# Mutating a minibinder against a CBM2 domain-containing protein

The target is a CBM2 domain-containing protein from Actinomycetes.

Target sequence: MHQKPLRSARLRLATVAVASFATLAAGLAGAASAQAAQGCEVDYFVEHQWPGGFTATVTVRNLGEPVDGWDVEWVWPEGQSVSHGWNAAFTTTGEQVNAGNLSYNRTIATGGSVSFGFNGTWAGVNREPFAFQLNGHTCDGTVGEPTTDPTPSSPAGDL

Starting binder sequence: SLSPAQQAQLFMQEAMEVQKEGSKNGDKAEGLKEMQEMLDLLKKHLNSDDMKEFYEQMQKLHDSFAAQ

Co-folded model of the target and the binder:
């Protein structure tokens, strides 16, 4: 009978997350700029897609003043929907989706980020939303890391 | 030090990797088992309101994966 090493590797990552309190990660995210743009960056990534369904991850980076309480909003361009989600509270009105904070993730420091995910439905074309808003402010495109890839919609290229 | 939100985000990322890997090579049953073990670990640490709410979100991820 073979022991699966996956359990150890997964728990090691989980243990690192819990024990990372000695890491100065808050310092990385907490560098307040006096006048960072009142903006945000969003990375929308489809993890898996199959006929009629998909899984996506949304990562939102706060470039503005620290946030206490957040709402991320988008409008589906191709009749998609959110069926189930996690790490946010989802509300749907027609084609509009609002993903709101939970009790444990309501704060986003300047330069910090939050991620949430969902399973959705699609038919025909699964085009990504044209824009996302954080607390009513339109976000720029890619967020995947502190620097953006050269994407067509990123205005952050000359900072 | 990581905030509770940052810790939850990292743990959620690992759980989503379990879902992704479980979809490959017909390993869904193993992925669900691993995710249940993660839920069991979290259950031992439900000493704060933030951990309780986070546990509920992990349960939603698990249930969504099981339903696929």
């Amino acid at each position: 009978m073979h022991q699966k090493p996956l359990r150890s590797a997964r728990l090691r990552l989980a243990t690192v997350a819990v024990a990372s309190f000695a890491t100065l990660a808050a310092g990385l995210a907490g560098a307040a700029s006096a006048q960072a743009a009142q903006g945000c960056e969003v990375d929308y990534f489809v993890e898996h897609q199959w006929p009629g369904g998909f899984t996506a991850t949304v990562t939102v980076r706060n470039l503005g003043e620290p946030v206490d309480g957040w709402d991320v909003e988008w409008v589906w361009p191709e009749g998609q929907s959110v069926s189930h989600g996690w790490n946010a509270a989802f509300t749907t009105t027609g084609e509009q989706v609002n993903a709101g904070n939970l009790s444990y993730n309501r704060t986003i420091a300047t330069g910090g980020s939050v991620s949430f995910g969902f399973n959705g439905t699609w038919a025909g074309v699964n085009r990504e939303p044209f824009a996302f808003q954080l607390n009513g402010h339109t976000c720029d495109g890619t967020v995947g890391e502190p620097t953006t890839d050269p994407t067509p919609s990123s205005p952050a290229g000359d900072l | 030090s990581l905030s509770p939100a940052q810790q939850a985000q990292l743990f959620m990322q690992e759980a989503m990797e379990v879902q992704k890997e479980g979809s490959k090579n017909g390993d869904k049953a193993e992925g669900l088992k691993e995710m249940q073990e993660m839920l069991d670990l979290l259950k031992k640490h439900l000493n704060s309101d933030d951990m309780k709410e986070f546990y509920e979100q992990m349960q939603k991820l698990h249930d969504s994966f099981a339903a696929q």

All structures, and the effects of every mutation, are computed predictions rather than measurements.

## Round 1: E14Y and E34V

The E14Y/E34V variant is predicted to bind about as tightly as the starting design, which remains the template, the best design so far. Both binder glutamates lose their salt bridges to target R10. Y14 instead rests against target A14, V34 grazes target L11, and the binder shifts position. The two bridges appear dispensable, although the shift may mask their loss.

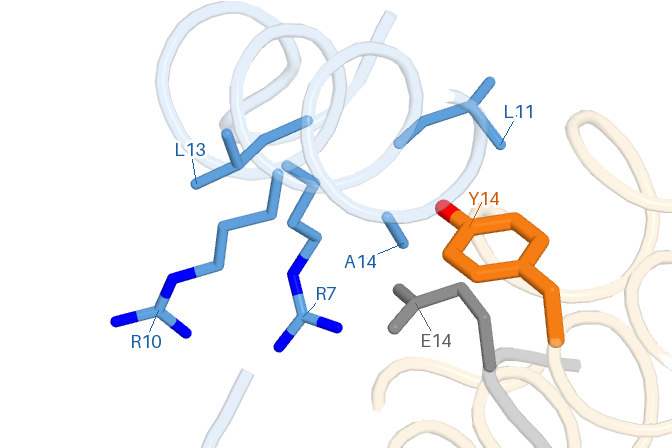
E14Y, with the old side chain in gray, the new one in orange, and target R10, L13 and A14 in blue. In every panel, a dashed line is a polar contact in that particular model; only those that persist from model to model count as bonds in the text.

## Round 2: S64G

With S64G, predicted affinity improves greatly, and the variant becomes the template. The serine, in binder helix 3, packs against target W86 and hydrogen-bonds to target N119. Glycine bonds to N119 through its backbone, and binder K60 gains packing and a backbone hydrogen bond with target H84, although contacts with target K4 and R10 lapse. Glycine usually destabilizes a helix, but here removing the side chain may let the backbone settle closer to the target.

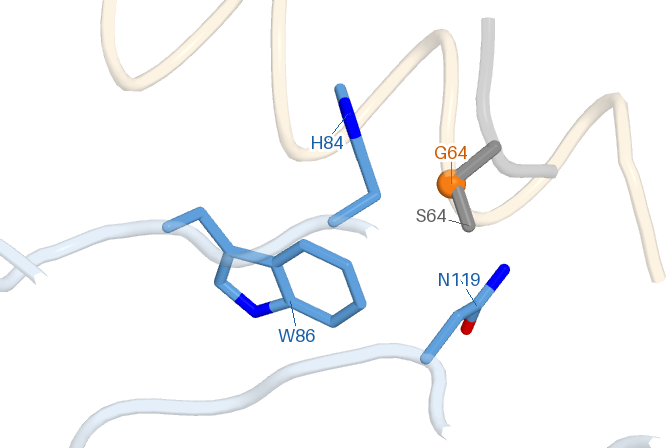
S64G beside target H84, W86 and N119.

## Round 3: E34W and Q57I

The E34W/Q57I variant loses much of its predicted affinity and is set aside. In the template, binder E34 pairs with target R10, while binder Q57 hydrogen-bonds to the backbone of target N87 and lies against L102 and Y104. Isoleucine's side chain cannot make that bond, and tryptophan adds considerable bulk. The variant cannot be placed reliably on the target, and either mutation could be responsible.

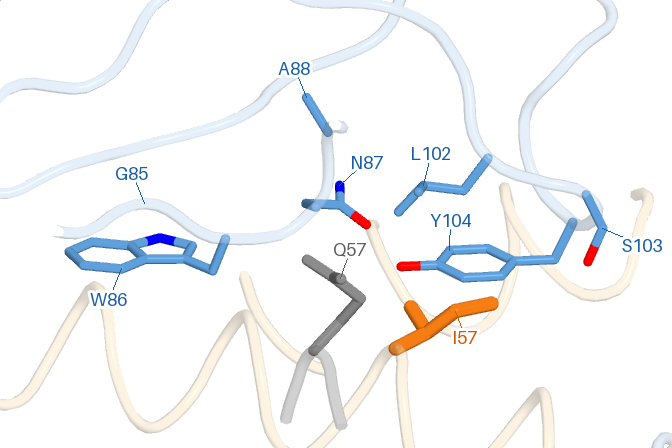
Q57I overlaid on the template's pose, near target N87, L102 and Y104.

## Round 4: K20R

K20R, in binder helix 1, strengthens modelled binding and joins the template. Arginine preserves the lysine's salt bridge to target E47 and also reaches target F45, while binder M16 gains contact with target S115. The broad, flat guanidinium group probably suits a site that offers both a carboxylate and an aromatic ring.

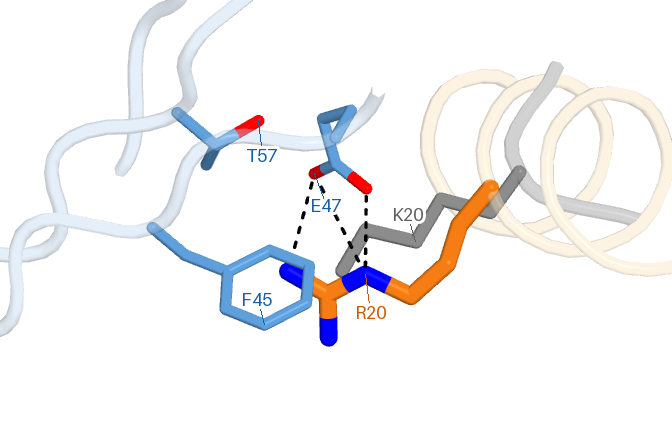
K20R beside target F45, E47 and T57.

## Round 5: E53Y and Q68T

Taken together, E53Y and Q68T are predicted to make binding far weaker, so the template stands. Binder E53 ordinarily hydrogen-bonds to both the backbone and side chain of target S103, and binder Q68 bonds to target T55. Tyrosine may fit the first site poorly, and threonine may be too short for the second. No dependable pose emerges, and the two effects cannot be separated.

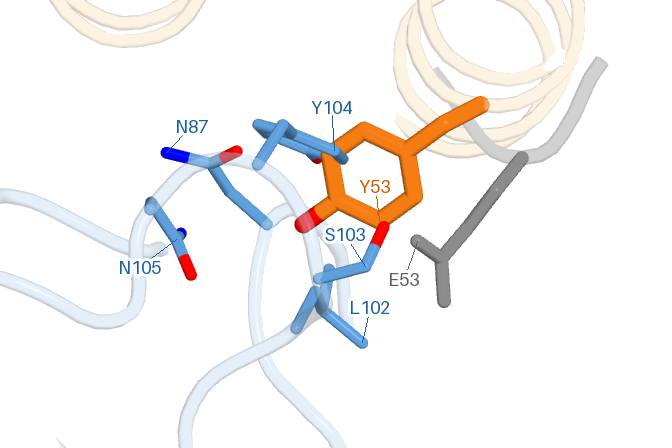
E53Y overlaid on the template's pose, near target L102, S103 and Y104.

## Round 6: L41E

With L41E, computed affinity is maintained, and the template keeps its leucine. This helix 2 residue touches target T15 and V18, whereas glutamate touches only T15. That a charged side chain serves about equally well suggests this hydrophobic contact contributes little.

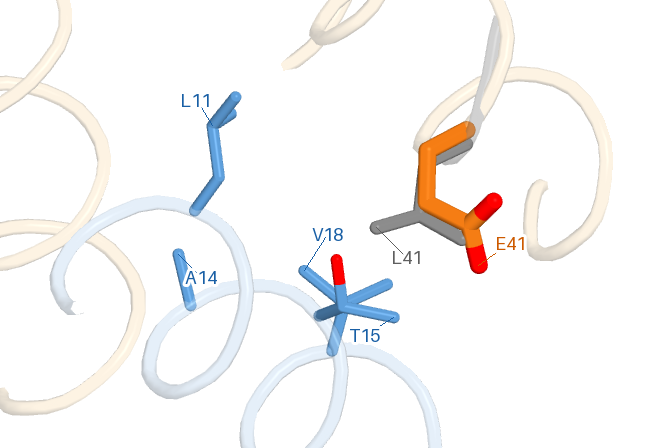
L41E beside target T15 and V18.

## Round 7: Q68Y

The Q68Y variant suffers a large loss of predicted affinity and is dropped. At the binder's C-terminus, tyrosine lies against target H48, W50 and T55 just as glutamine does, but the hydrogen bond to T55 disappears. Packing alone seems insufficient here, and the site probably favors the reach and bonding geometry of glutamine's amide.

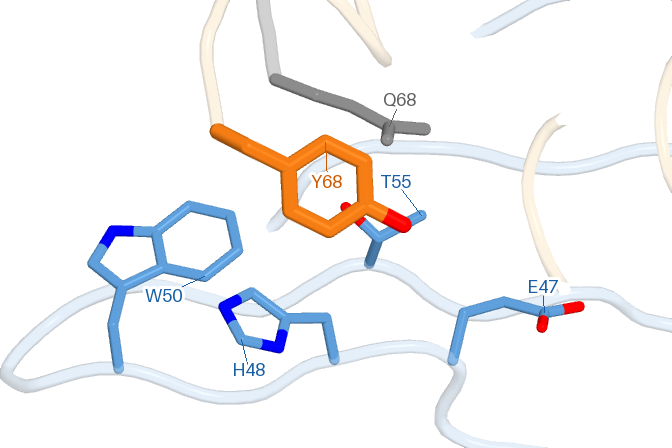
Q68Y beside target H48, W50 and T55.

## Round 8: Q7L and F54Q

Q7L and F54Q, in binder helices 1 and 3, sharply weaken modelled binding, and neither is kept. In the template, Q7 meets target S20 and F21, and F54 meets target Y104. A polar glutamine may be a poor substitute for the nonpolar ring, but the variant's placement is uncertain and Q7L could equally be the cause.

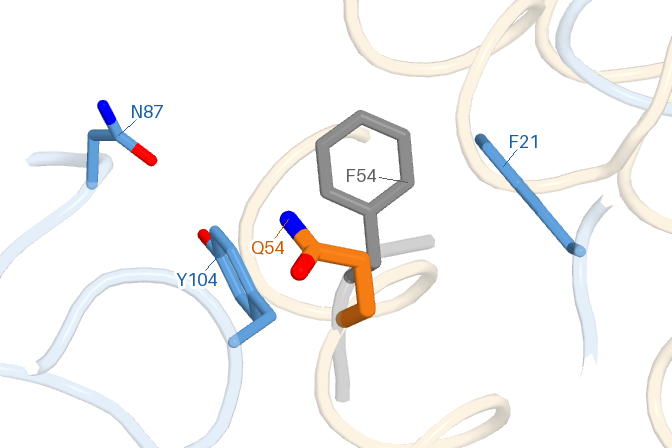
F54Q overlaid on the template's pose, near target F21, N87 and Y104.

## Round 9: S23I and F54L

The S23I/F54L variant is expected to bind more tightly than the template, and replaces it. Binder S23 only brushes target E47 and H48, whereas the larger isoleucine packs against both. Leucine at binder position 54 largely withdraws from target Y104.

The binder also shifts: its A8 now touches target Y104, its Q9 bonds to that residue's backbone, and its L2 meets target S20, while its M16, R20 and Q57 each give up a packing contact. The gain may come from the isoleucine, the repositioning or both, so neither mutation earns the credit alone.

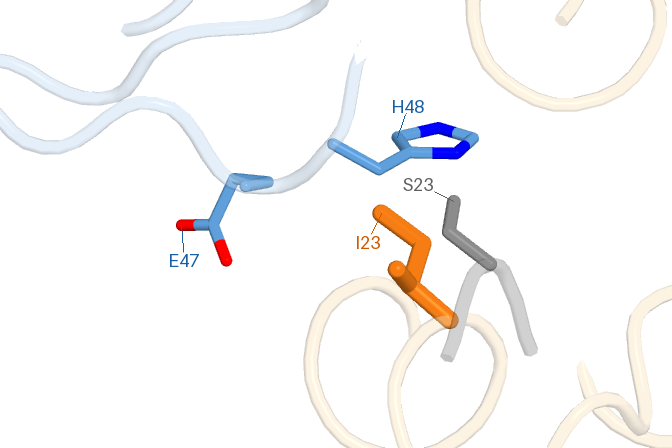
S23I beside target E47 and H48.

## Round 10: K60L

After K60L, predicted affinity holds steady and the template is unchanged. Leucine, like lysine, lies against target H84 and hydrogen-bonds to it through the binder's backbone. A backbone bond needs no particular side chain, which probably explains the tolerance.

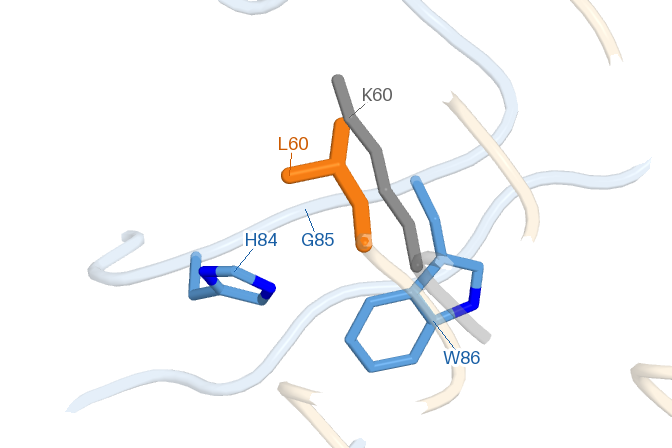
K60L beside target H84, G85 and W86.

## Round 11: E53Q

The E53Q variant keeps its computed affinity but is not adopted. Glutamine reproduces the glutamate's hydrogen bonds to target S103 and its packing against target L102 and Y104. Shape and hydrogen bonding therefore seem to matter more here than negative charge.

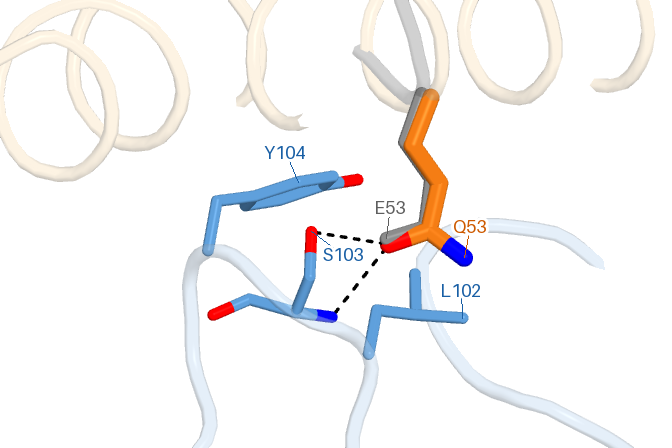
E53Q beside target L102, S103 and Y104.

## Round 12: K60S

K60S, in binder helix 3, leaves modelled binding about as it is, and lysine stays. Serine retains the backbone bond to target H84 and trades packing for further hydrogen bonds, to H84 and the backbone of target G85. The trade appears even, perhaps because polar groups must shed water before they can pair.

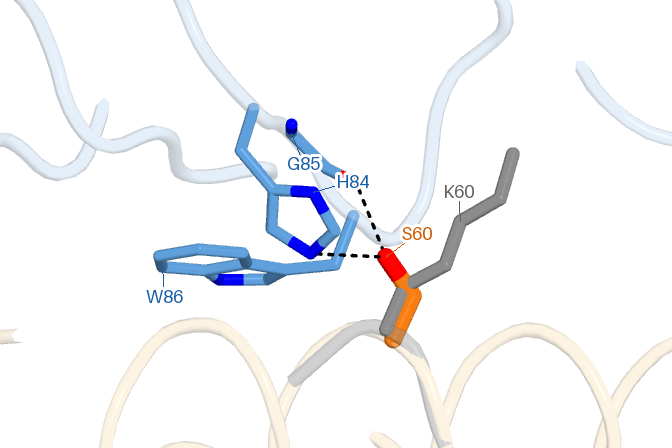
K60S beside target H84, G85 and W86.

## Round 13: A5N and H62Y

The A5N/H62Y variant is predicted to bind about as tightly as the template and is not carried forward. Binder position 5 rests on target Y104 as either alanine or asparagine, and position 62 makes no lasting target contact in either form. Elsewhere, added packing against target W86 and Y104 may offset a lost salt bridge to target R12 and lost contact with target A9.

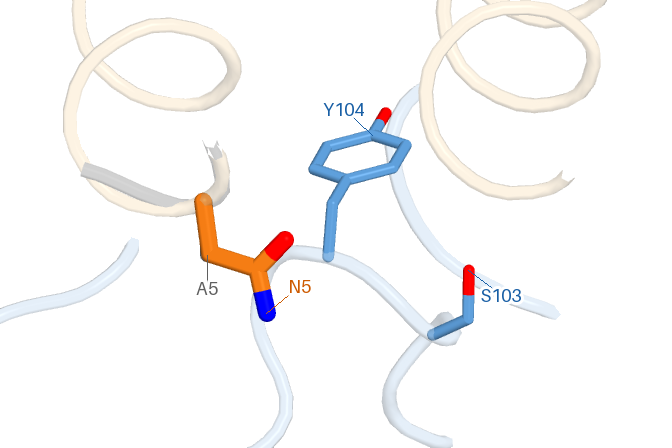
A5N beside target S103 and Y104.

## Round 14: D27E

With D27E, expected affinity is about the same, so the template stands. The aspartate, in a binder loop, only grazes target K4, and glutamate finds no steady partner. There seems to be little here to lose.

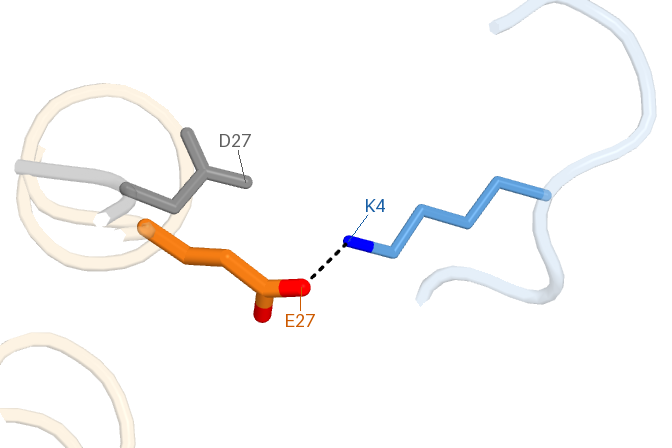
D27E near target K4.

## Round 15: V18Y and E53Y

The V18Y/E53Y variant loses a great deal of predicted affinity and is discarded. In the template, binder V18 sits against target R12 and binder E53 bonds to target S103, but the variant has no trustworthy pose for comparison. Both variants containing E53Y fare badly while E53Q is tolerated, which casts suspicion on the bulky ring. However, E53Y is never tested alone.

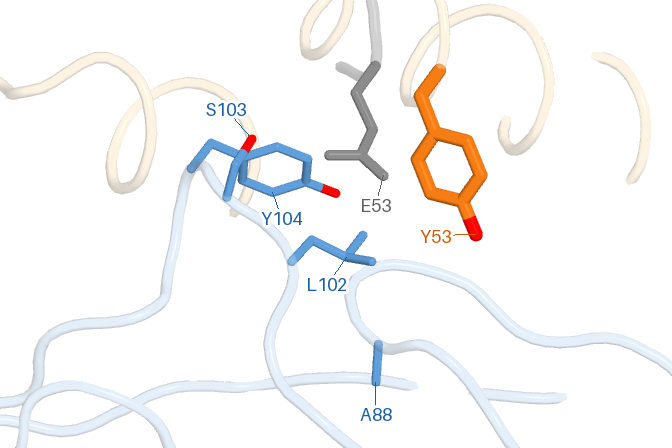
E53Y overlaid on the template's pose, near target A88, L102, S103 and Y104.

## Round 16: M16L

M16L, in binder helix 1, leaves predicted binding essentially unchanged and is not retained. Methionine lies across target W86, S115 and F116, whereas the shorter, branched leucine only skims target W86, N87 and S115. Binder L54 gains contact with target Y104, but other packing is lost. The contacts do not readily explain why the cost is so small.

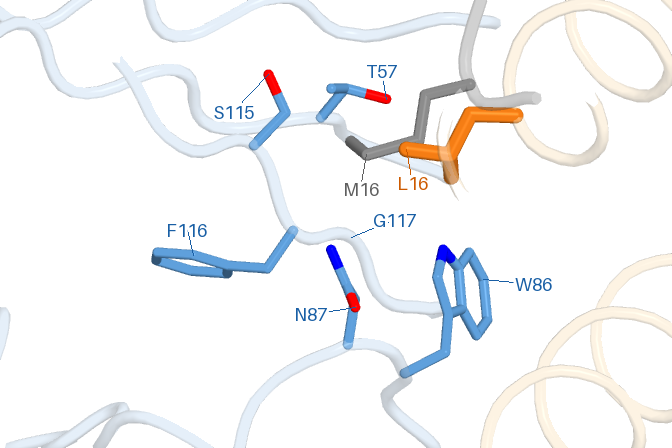
M16L beside target W86, N87, S115 and F116.

## What the target favors

The best design carries K20R, S23I, F54L and S64G. It is predicted to bind far better than the starting design, and its interface is modelled with confidence.

Final binder sequence: SLSPAQQAQLFMQEAMEVQREGIKNGDKAEGLKEMQEMLDLLKKHLNSDDMKELYEQMQKLHDGFAAQ

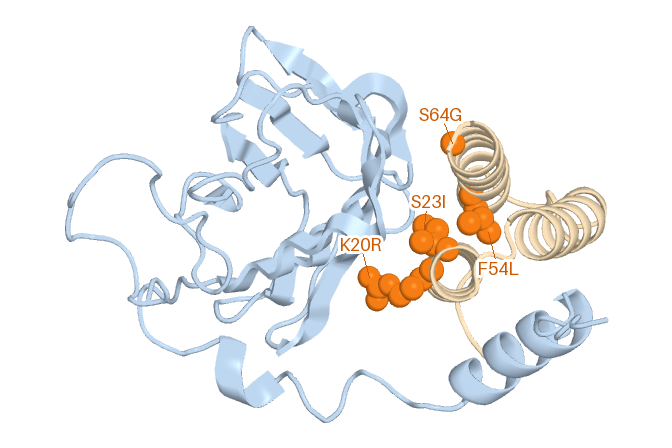
The final complex, with the target in pale blue, the binder in pale orange, and side chains that differ from the start as orange spheres.

The predictions most clearly favor glycine at binder position 64, whose backbone bonds to target N119, and glutamine at 68, which bonds to target H48, T55 and N119. Around target L102 to Y104, they favor glutamate or glutamine at binder position 53 and, less certainly, glutamine at 57 and a nonpolar residue at 54. Near target F45, E47 and H48, they favor arginine at binder position 20 and isoleucine at 23, the latter tested only with leucine at 54.

Binder positions 16, 27, 41 and 60 tolerate the substitutions tried without benefiting from them. The predictions argue against tyrosine at 68 and, from paired mutations only, against tyrosine at 53 and the combinations E34W/Q57I and Q7L/F54Q. Overall, they favor keeping the hydrogen bonds along helix 3 and the C-terminus over exchanging them for hydrophobic bulk.